Shaping an antibody to fit an acyl carrier protein

The site on this acyl carrier protein from Sporomusaceae posed a mixed chemical problem. Exposed leucines and aromatic rings lay among serines and acidic side chains, so a binder had to cover greasy surface while accommodating polar groups that are costly to strip of water.

Target: MDVNEIEKVIRGILAERVPGLKAEDIAPQAELSSLGLDSLAFSWVLADMEEAFDIVMQGSDILHLKTLAAAVEYVAKRLQKA

Starting antibody Fv: VH: QVQLLESGAELARPGASVKLSCKASGYTFTDYYIQWVRQRPGQGLEWIGAIDLSYGVARYSQKFKGKATLTADTSSSTASMQLSSLASEDSAVYYCARTDLDNDYWGQGTSVTVSS VL: DIQMTQSPSSLSASLGGKVTITCKANQDIRKHVAWYQHKPGKGPRLLIYYGFIPISGISSRFSGSGSGRDYSFSISNLEPEDAATYYCLQVYNESPTFGGGTKLEIK

All structures, and all verdicts on whether binding rose or fell, came from computation rather than measurement. H: and L: mark the antibody's heavy and light chains, each numbered sequentially, and unprefixed residues belong to the target. Each trial was compared with the baseline, the best design so far, and its swaps were kept only if the design improved.

The first trial paired H:A50G with L:F52Y. H:Ala50 had grazed Leu40, while L:Phe52 lay against Ser60, Ile62 and Leu63. Following these swaps, the complex was predicted to be less stable. No reliable pose emerged, though a hydroxyl may have been unwelcome beside those aliphatic side chains.

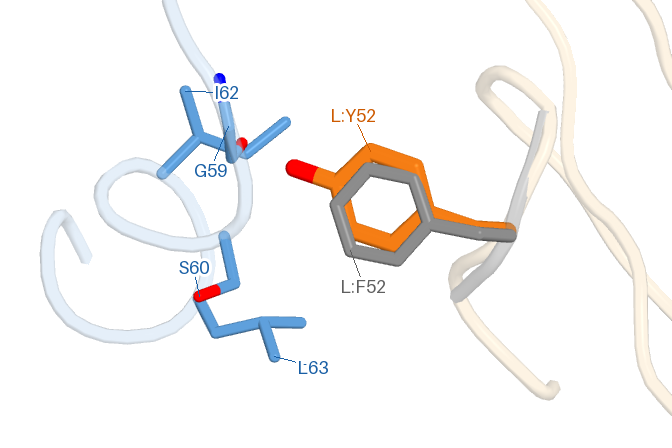
L:F52Y overlaid on the baseline pose near Ser60, Ile62 and Leu63, with the old side chain gray, the new one orange and target residues blue. Dashes in these pictures mark polar contacts in a single prediction; the description keeps to bonds found in a majority of the models.

Next came H:L101V and L:Y50E. H:Leu101 had touched Leu37, Asp38, Ser39 and Phe42, and L:Tyr50 had covered Phe42, Leu46 and Ile62. The sequence containing both swaps was predicted to bind more loosely. Its placement was uncertain, but shortening one side chain and charging the other plausibly left this hydrophobic patch poorly covered.

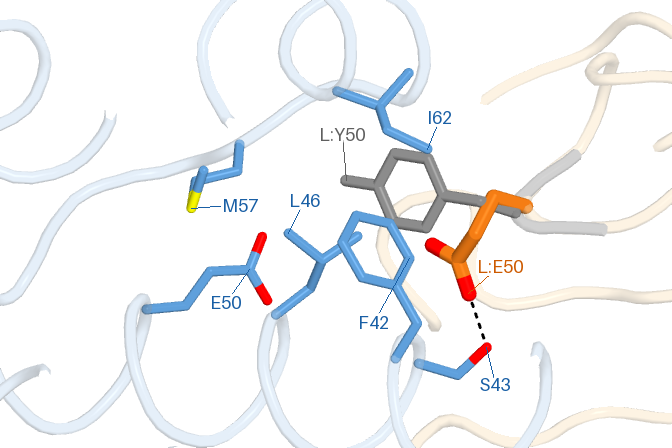
L:Y50E near Phe42, Leu46, Glu50 and Ile62.

The third trial combined H:D52F and L:H32L. H:Asp52 had rested on Pro19. L:His32 had contacted Leu46 and Ala47 and hydrogen-bonded to Glu50 and the Ser43 backbone. The predicted outcome was a gain of affinity, and both swaps were kept. The pose shifted, with H:Phe52 meeting Val18, Pro19 and Gly36, and L:Leu32 meeting Ser43, Trp44 and Ala47. H:Tyr55 also reached Pro19 and Gly20. Nonpolar side chains probably suited these largely nonpolar surfaces, although neither swap was tested alone.

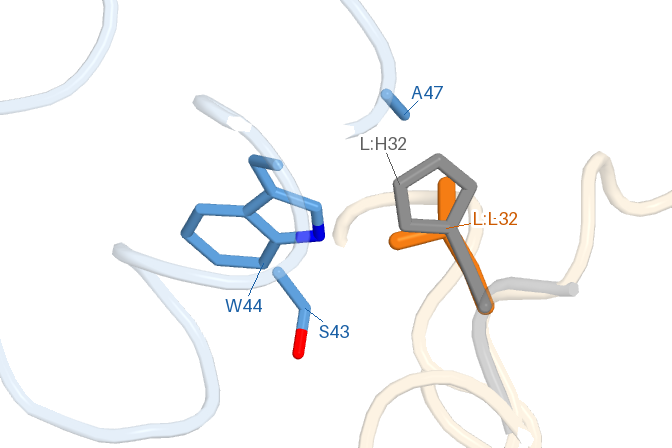
L:H32L beside Ser43, Trp44 and Ala47, with the earlier binder overlaid on the new pose.

H:T99H and L:Y49N followed. H:Thr99 had brushed Asp38 and Ser39, and the framework residue L:Tyr49 had leaned on Ser39 and Phe42. Taken together, the swaps appeared to disfavor modelled binding strongly. There was no dependable structure to explain this, but losing the ring against Phe42 was a possible cause.

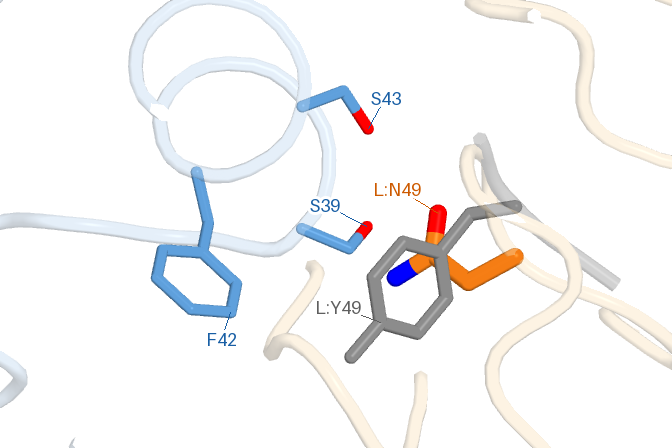
L:Y49N overlaid on the baseline pose near Ser39, Phe42 and Ser43.

The fifth trial, H:D100E, lengthened an acidic residue in light contact with Asp38 and Ser39. Following this swap, the computed complex was more stable and became the baseline. H:Glu100 touched the same pair just as lightly. The benefit may have been indirect, since H:Tyr32 gained a hydrogen bond to the Ser33 backbone, and the H:Tyr33 backbone gained one to Asp38.

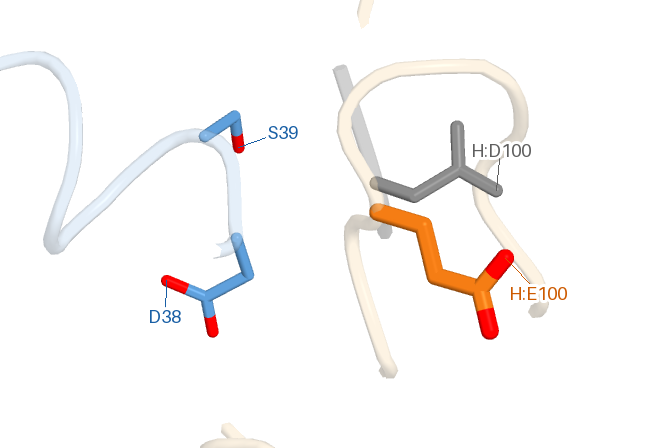
H:D100E beside Asp38 and Ser39.

The sixth trial introduced H:Y33F, H:R59P and L:Y50A. Besides bonding to Asp38, H:Tyr33 had touched Leu40 and Trp44, while H:Arg59 lay on Trp44 near the like-charged Arg17. L:Tyr50 had covered Ser43, Leu46 and Ala47 and hydrogen-bonded to Glu50. This sequence was predicted to bind far more loosely. H:Phe33 touched only Asp38, H:Pro59 made no lasting contact, and L:Ala50 retained only Ser43. Lost packing and hydrogen bonds likely outweighed any relief from charge repulsion.

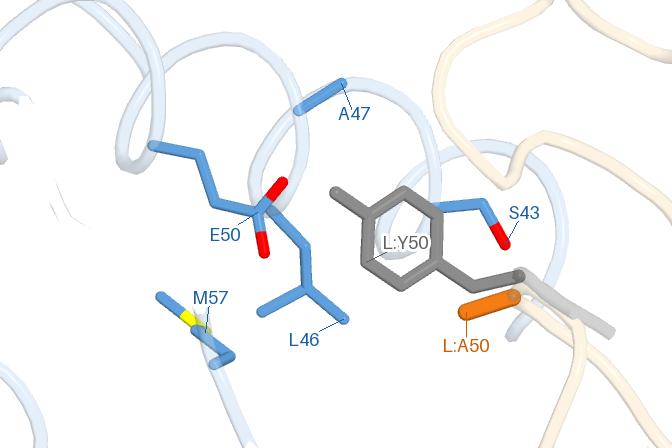
L:Y50A near Ser43, Leu46, Ala47 and Glu50.

Then came H:Y32L, H:F52V and L:F52H. H:Tyr32 had contacted Ser33, Gly36 and Asp38; H:Phe52, Val18 and Pro19; and L:Phe52, Gln58 and Ile62. The prediction was a loss of affinity. Both new heavy-chain residues lost steady contact, while L:His52 hydrogen-bonded to the Met57 backbone. The smaller side chains probably could not reach what the original rings had covered.

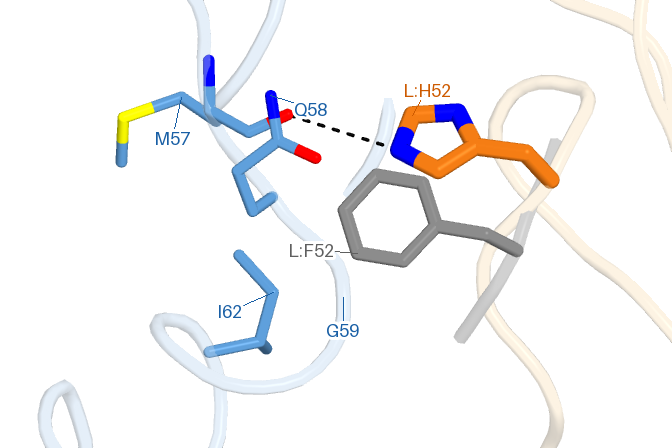
L:F52H near Met57, Gln58 and Ile62.

The eighth trial joined H:D31K and L:V91I. H:Asp31 had skimmed Gly36, while L:Val91 touched Leu40 and bonded through its backbone to Trp44. As a pair, the swaps appeared to favor predicted binding and were carried forward. H:Lys31 lightly met Ser34, Leu35 and Gly36, and L:Ile91 preserved the valine's contacts. Backbone hydrogen bonds formed from H:Glu100 to Ser39 and from L:Tyr50 to Ser43, as those gained in the fifth trial disappeared. A positive charge near an acidic target, or more bulk against Leu40, could have helped.

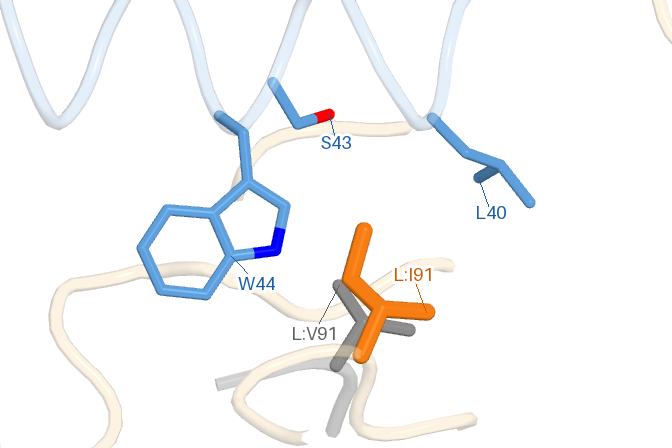
L:V91I beside Leu40, Ser43 and Trp44.

L:R30E and L:Y49R were tried next. L:Arg30 had formed a salt bridge with Glu51 and a hydrogen bond to the Ala47 backbone, and L:Tyr49 still lay on Ser39 and Phe42. Following these swaps, the modelled complex was much less stable. No trustworthy pose was found, but repulsion from Glu51 and loss of the ring were both plausible costs.

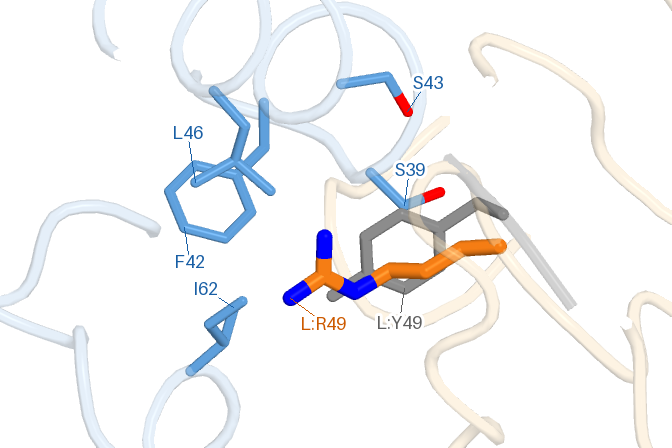
L:Y49R overlaid on the baseline pose near Ser39 and Phe42.

The tenth trial made H:F52W, H:E100R and L:P54V. H:Phe52 had touched Pro19 and Gly36, H:Glu100 had bonded backbone to backbone with Ser39, and L:Pro54 had rested on Leu63. The resulting sequence was expected to bind far more loosely. H:Trp52 kept the same partners, but H:Arg100 lacked the hydrogen bond and L:Val54 left Leu63. Those losses may have mattered more than the larger ring.

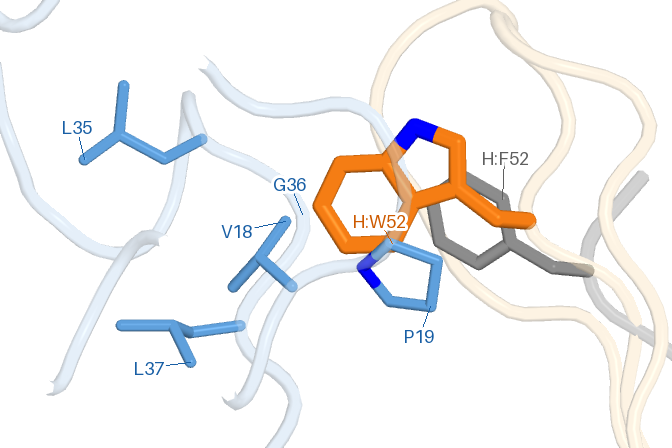
H:F52W near Val18, Pro19 and Gly36.

H:D102I, L:I55L and L:Y92V replaced residues in glancing contact with Lys66, Ser39 and Trp44, respectively. The computed outcome was a loss of affinity. None of the replacements held a steady contact, and the bond between H:Glu100 and Ser39 disappeared, suggesting that peripheral residues helped position their neighbors.

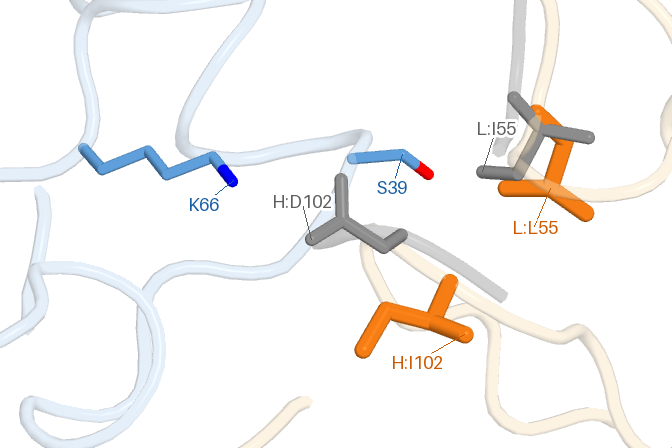
H:D102I and L:I55L with Ser39 and Lys66.

The twelfth trial, L:Y49G, removed the side chain lying on Ser39 and Phe42. Taken on its own, this swap appeared to disfavor predicted binding sharply. L:Gly49 made no stable contact, the pose shifted, and hydrogen bonds to Ser39 and Ala47 were lost elsewhere. The tyrosine probably braced the wider interface, consistent with the earlier asparagine and arginine variants.

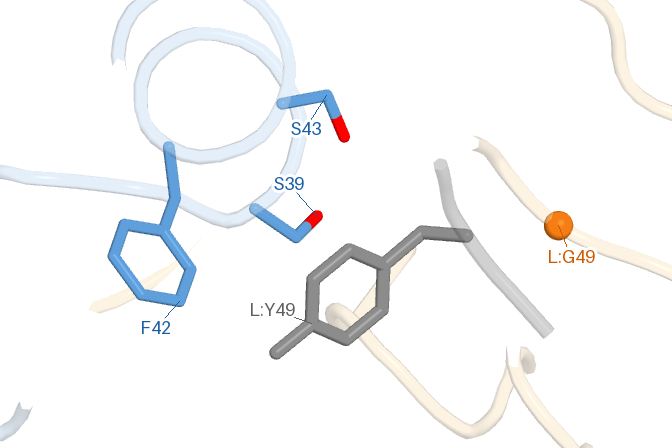
L:Y49G beside Ser39, Phe42 and Ser43.

H:L101I, L:L32I and L:I91L then exchanged isomers. H:Leu101 had touched Ser33 and Phe42; L:Leu32, Ser43, Trp44 and Ala47; and L:Ile91, Leu40 and Trp44. Afterward, the complex was predicted to be less stable. H:Ile101 spread onto Leu32, Leu37 and Asp38, L:Ile32 lost Ser43, and L:Leu91 kept the same partners. These contacts did not clearly explain the decline.

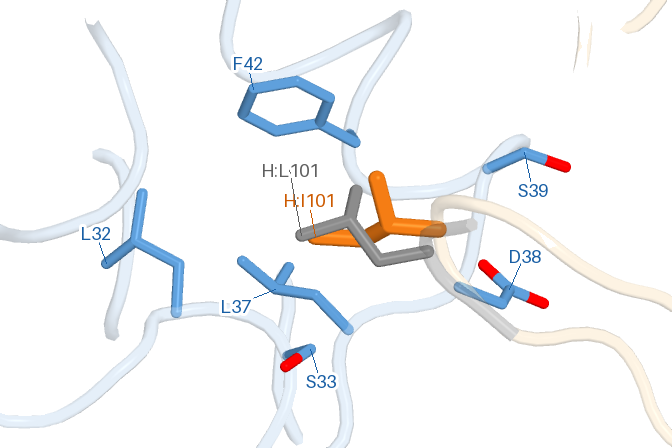
H:L101I among Leu32, Ser33, Leu37, Asp38 and Phe42.

The fourteenth trial combined H:T99N, L:Y92R and L:P96Y. H:Thr99 had sat against Asp38, L:Tyr92 had grazed Trp44, and L:Pro96 had no consistent partner. This sequence was predicted to bind more tightly and became the baseline. H:Asn99 stayed on Asp38, L:Arg92 settled against Trp44, L:Tyr96 brushed Leu40, and the H:Asp102 backbone bonded to Ser39. Arginine can stack favorably on tryptophan, which may have contributed, but the credit belonged to the group.

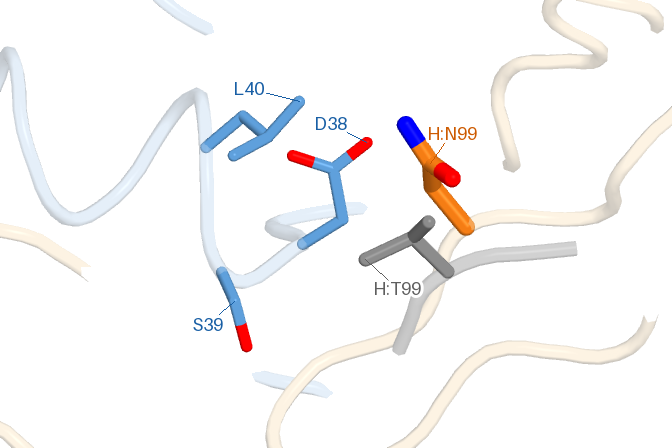
H:T99N near Asp38, Ser39 and Leu40.

L:Y49D and L:F52I came next. L:Tyr49 had covered Ser39 and Phe42, and L:Phe52 had covered Gln58 and Ile62. The predicted outcome was a large loss of affinity. L:Asp49 kept Ser39 and hydrogen-bonded to Ser43 but left Phe42, while L:Ile52 touched only Gly59. The new polar bond apparently could not replace aromatic packing.

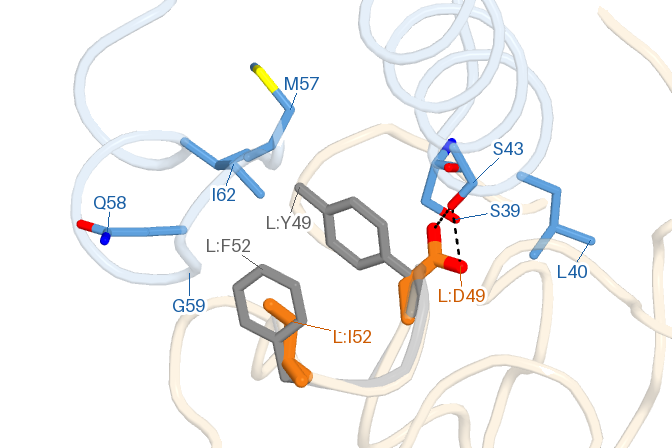
L:Y49D and L:F52I with Ser39, Ser43, Gln58, Gly59 and Ile62.

The best design was that of the fourteenth trial, carrying H:D31K, H:D52F, H:T99N, H:D100E, L:H32L, L:V91I, L:Y92R and L:P96Y. It was predicted to bind far better than the start, with a confidently modelled interface.

Final design: VH: QVQLLESGAELARPGASVKLSCKASGYTFTKYYIQWVRQRPGQGLEWIGAIFLSYGVARYSQKFKGKATLTADTSSSTASMQLSSLASEDSAVYYCARNELDNDYWGQGTSVTVSS VL: DIQMTQSPSSLSASLGGKVTITCKANQDIRKLVAWYQHKPGKGPRLLIYYGFIPISGISSRFSGSGSGRDYSFSISNLEPEDAATYYCLQIRNESYTFGGGTKLEIK

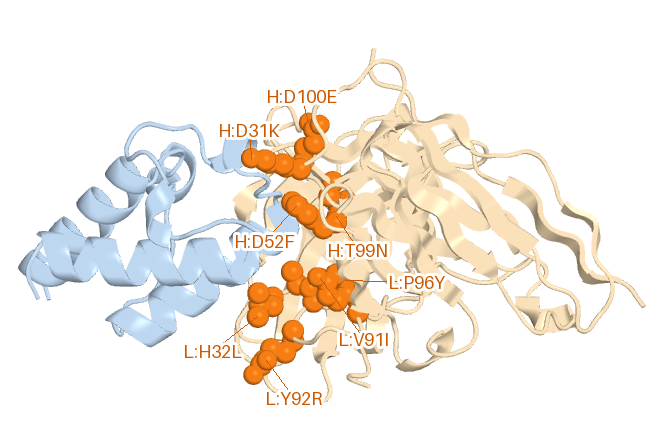
The final complex, with the target pale blue, the binder pale orange and side chains changed from the start as orange spheres.

For this target, the predictions favored aromatic cover of the nonpolar patches. The clearest case was L:Tyr49 on Ser39 and Phe42. Grouped swaps also supported L:Tyr50 on Leu46 and Glu50, L:Phe52 on Ile62, and H:Phe52 on Pro19, along with aliphatic packing by L:Leu32 on Trp44, L:Ile91 on Leu40 and H:Leu101 on Phe42. The preferred design held Ser39 through the backbones of H:Glu100 and H:Asp102, set L:Arg92 against Trp44, and paired L:Arg30 with Glu51, L:Lys31 with Glu50 and H:Asp102 with Lys66. The predictions argued against shrinking the central rings, reversing the charge of L:Arg30 or H:Glu100, and treating leucine and isoleucine as interchangeable.